# Variants of a minibinder against ribosomal silencing factor RsfS

The target was ribosomal silencing factor RsfS from Myxococcota.

Target sequence: MSTASDEAREVAVLIAVAAIEKKASGLEVIDVAGRVDYADFLVLMSGRSDRHVAALSAAIEEALRKRNKRALAVEGLPHANWVLMDFGDVVVHVFQDDARAAYDIDGLWMDARRVPVPLSEPRA

Starting binder sequence: SDLKGLPPAELEELKRQFEKKIEKAIKEERKAGKRFHEARKKFRAAEAAEDEEEIEKAEEEVKERFEELQQAFLRLMEIQKDAKEKIAEAQ

All structures and effects on binding were computed, not measured, and reflect a prediction model's assessment of the interface.

## Polar contacts at opposite ends of the site

The Lys81Val edit replaced a lysine on binder helix 2 that lay against target Ala102 and Tyr103. It was predicted to be neutral, so the starting design remained the parent, the running best on which each variant was built. Valine touched only Tyr103, and binder Val62 lost contact with target Leu72, suggesting that neither lost contact mattered much.

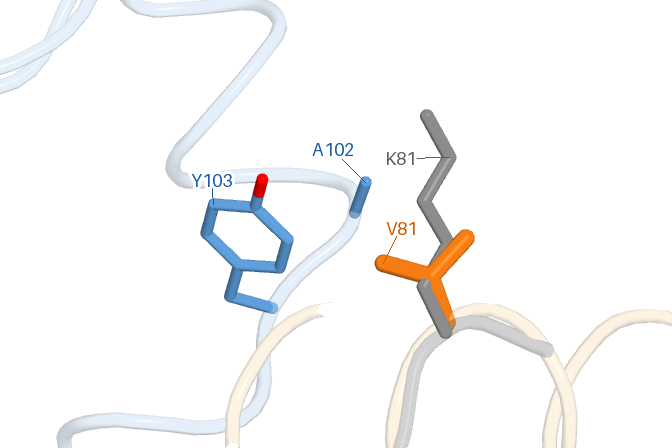
Lys81Val beside target Ala102 and Tyr103, with the old side chain in gray, the new one in orange and target residues in blue. Only one of the repeated predictions is pictured each time, with dashes for its possible hydrogen bonds; only those that persist from model to model count as bonds in the text.

Arg40Lys altered a helix 1 residue that formed a salt bridge with target Asp86, hydrogen-bonded to the Tyr38 and Gly88 backbones and touched Leu72. The variant came out ahead in the prediction and became the parent. Lysine kept those polar interactions, although it and binder Val62 lost contact with Leu72. Its more compact charged group may have fitted this cluster of oxygen atoms better.

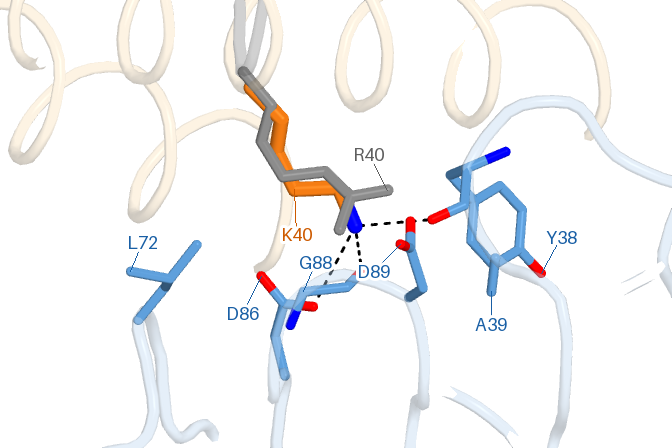
Arg40Lys among target Tyr38, Leu72, Asp86 and Gly88.

## The central face and the target's helical edge

Gly33Leu added a side chain where helix 1 only grazed target Tyr38. The variant was predicted to bind far more weakly and was set aside. It could not be placed reliably on the target, possibly because the close approach of the helix left too little room for leucine.

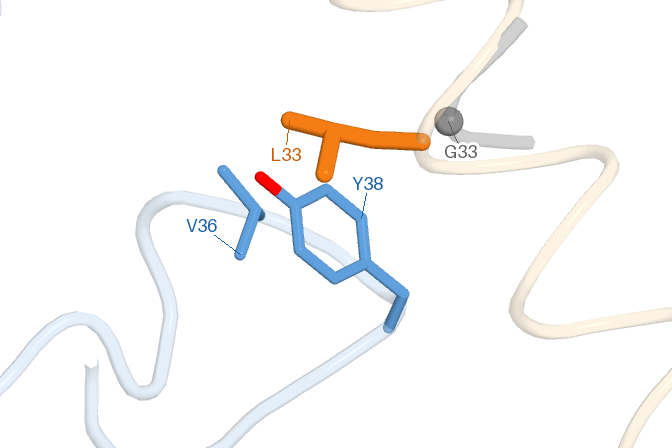
Gly33Leu laid onto the parent's pose, near target Val36 and Tyr38.

Phe66Arg replaced a helix 2 ring that rested on target strand residues Ala73, Glu75, Leu84, Met85, Asp86 and Val91. The edit was expected to reduce affinity greatly and was dropped. No dependable binding mode emerged. Despite the nearby acidic residues, arginine probably could not replace the broad nonpolar contact of the ring.

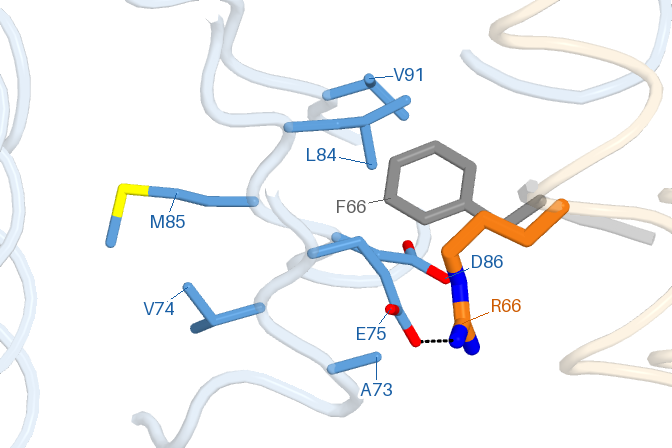
Phe66Arg over target Ala73, Glu75, Leu84, Asp86 and Val91.

Met77Gly removed a helix 2 side chain that contacted target Trp82, Tyr103 and Ile105. This edit was predicted to be beneficial and was carried forward. Glycine only brushed target Ala102 and Tyr103, and binder Gln70 and Leu74 lost contact with target Leu77. The contacts did not explain the gain, though removing bulk may have let the helix settle more comfortably.

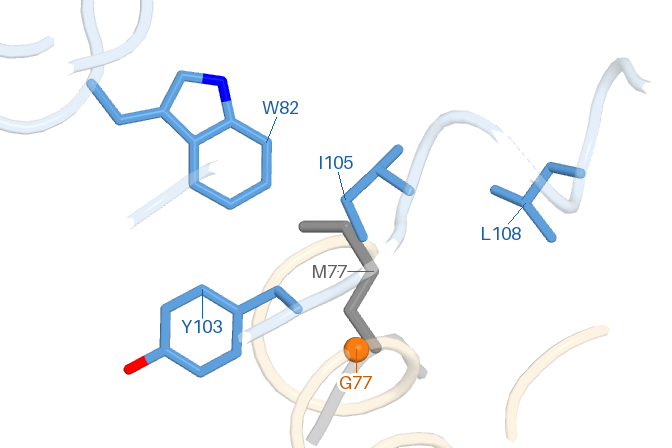
Met77Gly beside target Trp82, Tyr103, Ile105 and Leu108.

Farther along helix 2, Lys84Leu changed a residue in marginal contact with target Asp104. The variant came out far behind in the prediction and was not kept. Leucine found no consistent partner on the target. Losing a positive charge near Asp104 may have contributed, but so light a contact hardly accounted for the size of the effect.

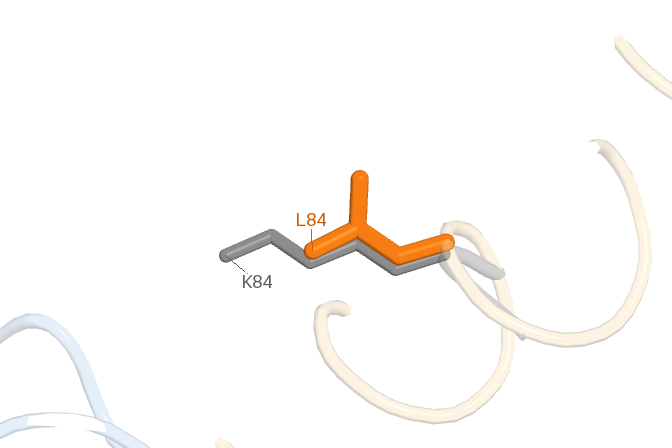
Lys84Leu, with the parent laid onto the variant's pose.

## Around target Tyr38 and the adjoining strands

Glu29Phe replaced a helix 1 glutamate that, in this parent, just reached target Tyr38. It was predicted to be strongly deleterious and was discarded. The binder's position became uncertain. Glu29 had hydrogen-bonded to Tyr38 in the starting design, so this edge may favor a polar side chain.

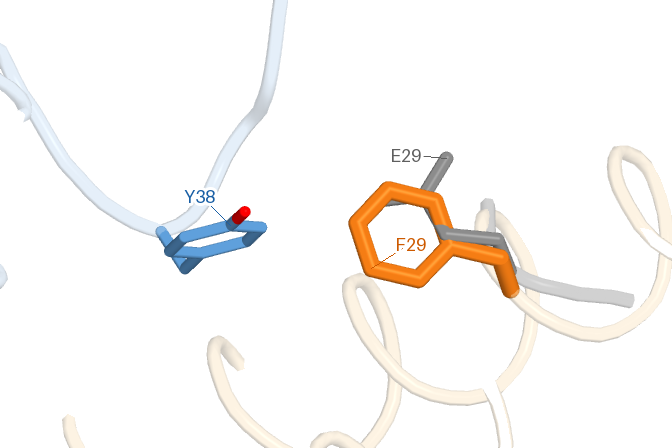
Glu29Phe next to target Tyr38.

Leu69Val shortened a helix 2 side chain that leaned on target Tyr38. Much weaker binding was predicted, and the parent stood. The model found no convincing arrangement of the complex. Valine has less reach and suits helices less well than leucine, and either property could have undermined this contact.

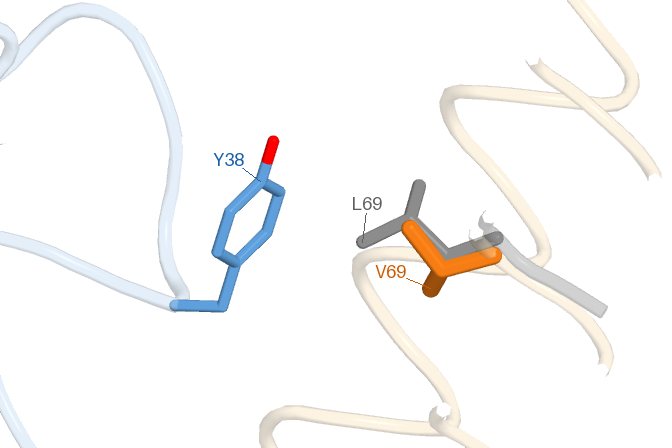
Leu69Val next to target Tyr38.

Gly33Tyr put an aromatic ring at the binder glycine that skimmed target Tyr38. This variant fell far behind the parent in the prediction and was dropped. As with leucine, no reliable placement was found, consistent with a shortage of space.

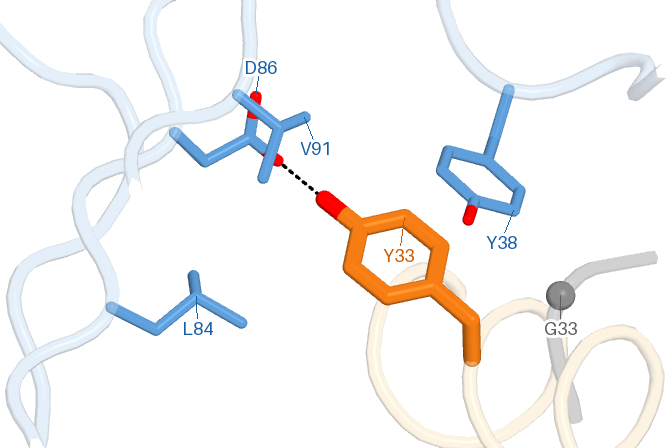
Gly33Tyr among target Tyr38, Leu84, Asp86 and Val91.

Phe66Asp exchanged the binder ring covering the target strands around Ala73 and Leu84 for a short acidic group. A large reduction in affinity was expected, so phenylalanine stayed. The complex was again poorly defined. Lost nonpolar packing was the likely cause shared with arginine, perhaps compounded here by repulsion from target Glu75 and Asp86.

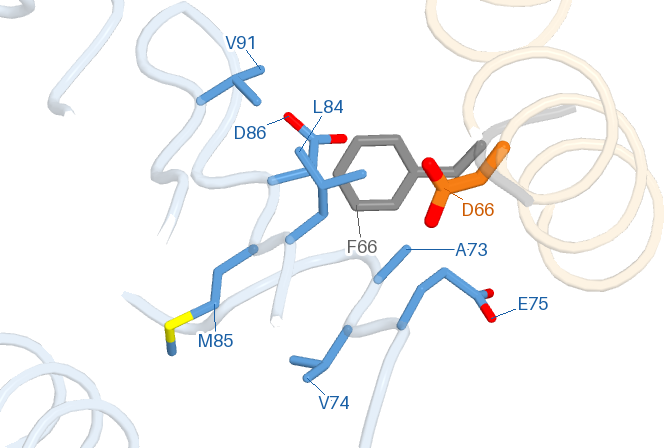
Phe66Asp laid onto the parent's pose, over target Ala73, Glu75, Leu84 and Asp86.

Gly33Phe introduced a nonpolar ring where binder helix 1 passed target Tyr38. The variant was predicted to bind more weakly and was not retained. Phenylalanine contacted target Tyr38, Leu84 and Val91, but the binder shifted. Its Phe36 left target Tyr38 and Asp86 for Glu75, and its His37 lost a hydrogen bond to the target Asp37 backbone. New contacts, from binder Lys40 to target Glu75 and binder Phe66 to target Gly76, apparently did not repay the cost of making room.

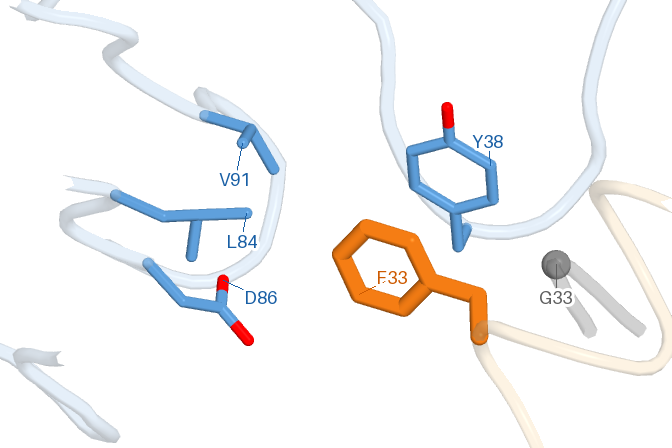
Gly33Phe among target Tyr38, Leu84, Asp86 and Val91.

Leu69Met gave the binder a longer, unbranched side chain where leucine met target Tyr38. It came out behind in the prediction, and leucine was kept. Methionine still touched Tyr38, so the contacts did not explain the loss. Together with valine, it suggested that leucine's shape mattered beyond its hydrophobicity.

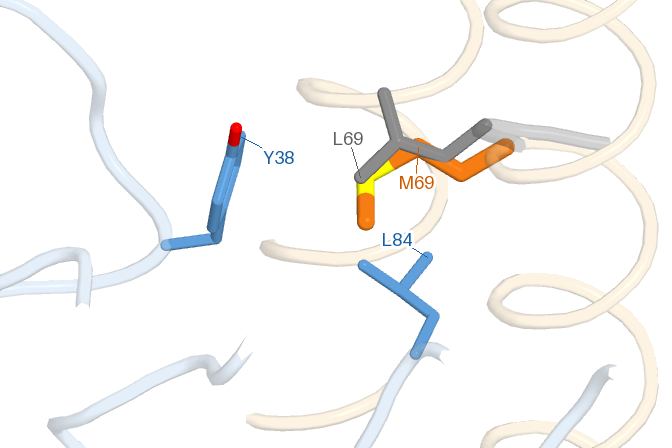
Leu69Met beside target Tyr38 and Leu84.

Lys40His replaced the binder lysine that paired with target Asp86, hydrogen-bonded to the Tyr38 and Gly88 backbones and, in this parent, touched Leu72. The edit was predicted to be highly deleterious and was rejected. The binder had no trustworthy docked position. Histidine, shorter and mostly uncharged, probably could not sustain the network that both arginine and lysine had formed.

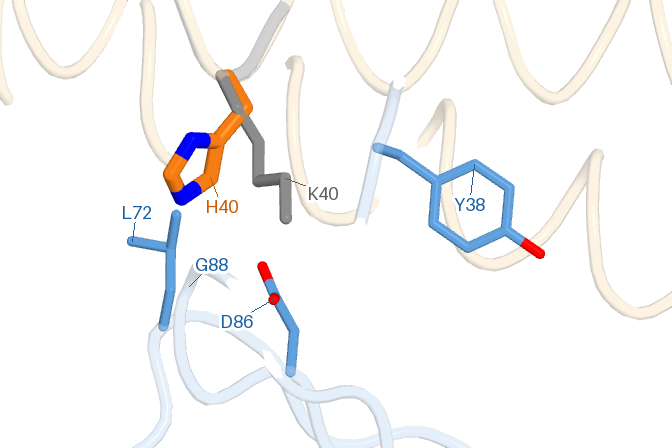
Lys40His laid onto the parent's pose, with target Tyr38, Leu72, Asp86 and Gly88.

## The surface from target Trp82 to Leu108

Gln70Phe changed a helix 2 glutamine that hydrogen-bonded to the target Trp82 backbone and touched Leu84. The variant was predicted to bind far more tightly and became the parent. The ring lay against target Glu75, Gly76, Trp82 and Leu84. Elsewhere, binder Phe66 reached target Val74, binder Leu76 reached target Ile105, and binder Glu78 hydrogen-bonded to target Tyr103. Covering this largely nonpolar patch probably outweighed the lost hydrogen bond and helped seat the helix.

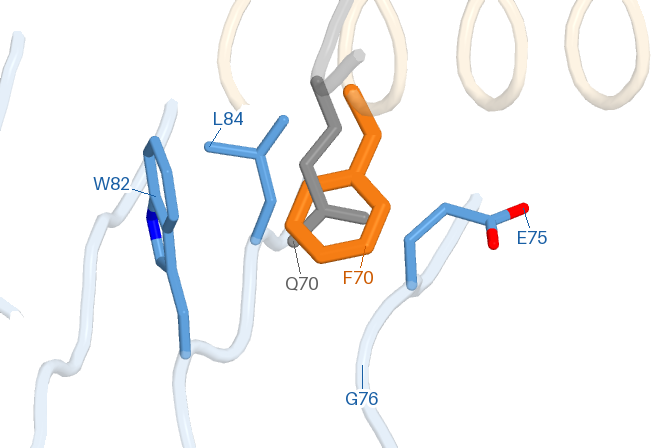
Gln70Phe with target Glu75, Gly76, Trp82 and Leu84.

Leu74Ile moved the branch point of a binder side chain adjoining target Trp82. The prediction put it level with the parent, which was retained. Isoleucine made the same contact, suggesting that either aliphatic shape could serve.

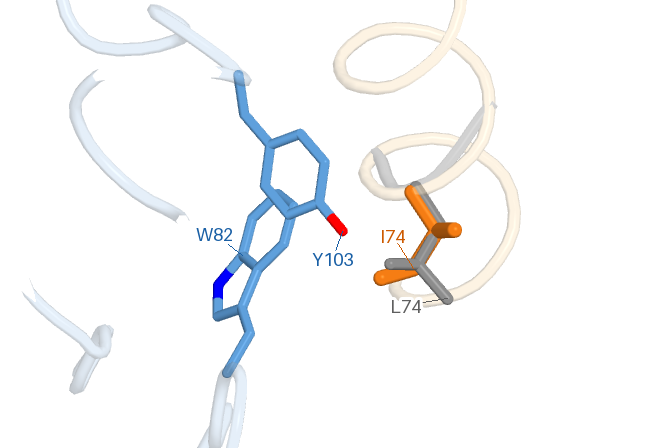
Leu74Ile near target Trp82 and Tyr103.

Leu76Trp enlarged a helix 2 residue that sat against target Ile105 and Leu108. It was expected to reduce affinity and was not adopted. Tryptophan kept both contacts and added target Tyr103 and Asp104. However, binder Gln80 lost its hydrogen bonds to the backbones of those two residues, and binder Ile26 lost contact with target Leu108. The bulky ring seemed to gain surface at its neighbors' expense.

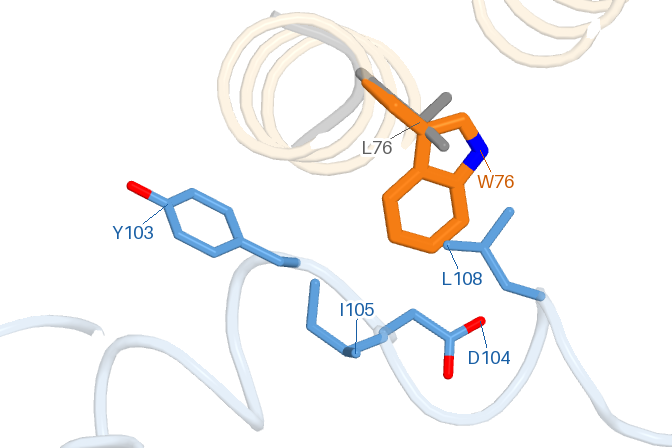
Leu76Trp with target Tyr103, Asp104, Ile105 and Leu108.

## The rim at target Arg70 and Leu72

Glu59Lys reversed the charge of a helix 2 residue that formed a salt bridge with target Arg70. Predicted affinity was essentially unchanged, and the parent was kept. Lysine made no persistent target contact. The peripheral salt bridge probably contributed little, as is common for ion pairs exposed to water.

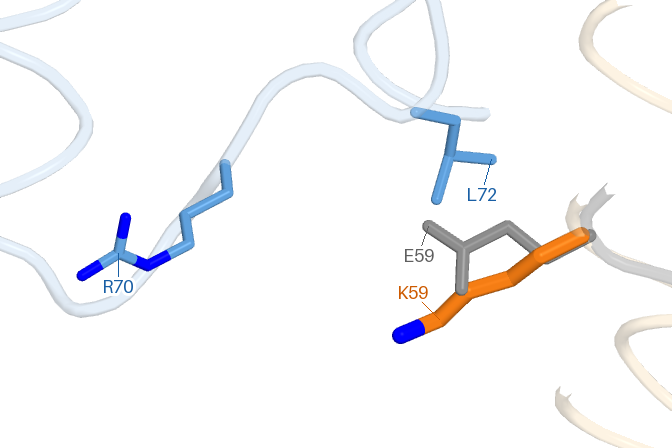
Glu59Lys near target Arg70 and Leu72.

Phe43His placed a smaller, more polar ring where helix 1 rested on target Leu72. The edit was predicted to be neutral and was not carried forward. Histidine scarcely reached Leu72, which suggested that this rim contact was dispensable.

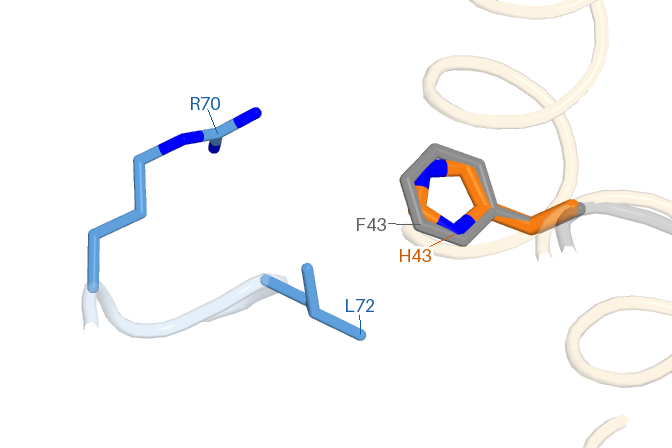
Phe43His near target Arg70 and Leu72.

## The interface as a whole

The best design carried Arg40Lys, Met77Gly and Gln70Phe. It came out far ahead of the starting design in the prediction, with a confidently modelled interface.

Final binder sequence: SDLKGLPPAELEELKRQFEKKIEKAIKEERKAGKRFHEAKKKFRAAEAAEDEEEIEKAEEEVKERFEELFQAFLRLGEIQKDAKEKIAEAQ

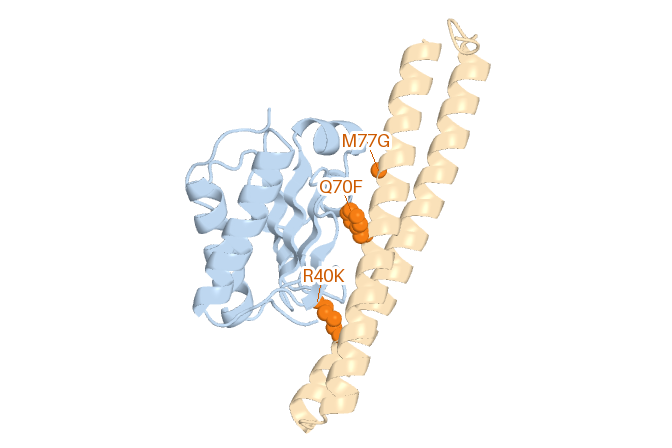
The final complex, with the target in pale blue, the binder in pale orange and the side chains that differ from the start as orange spheres.

The predictions favored a nonpolar center, with binder Phe66 and Phe70 covering the target strands around Leu84 and binder Leu69 against target Tyr38. Beside it, they favored a long cationic side chain at binder position 40, preferably lysine, to engage target Asp86 and nearby backbone. Binder Phe36, His37 and Phe73 also lined the interface but were not varied.

Glycine was preferred to the larger residues tried at binder positions 33 and 77, and leucine to tryptophan at 76. The predictions argued against charge at 66, valine or methionine at 69, histidine at 40, and the nonpolar replacements tried for Glu29 and Lys84. Binder positions 43, 59, 74 and 81 each tolerated the one edit tested. Added bulk was favored where it covered a nonpolar patch, and disfavored where it displaced neighboring contacts.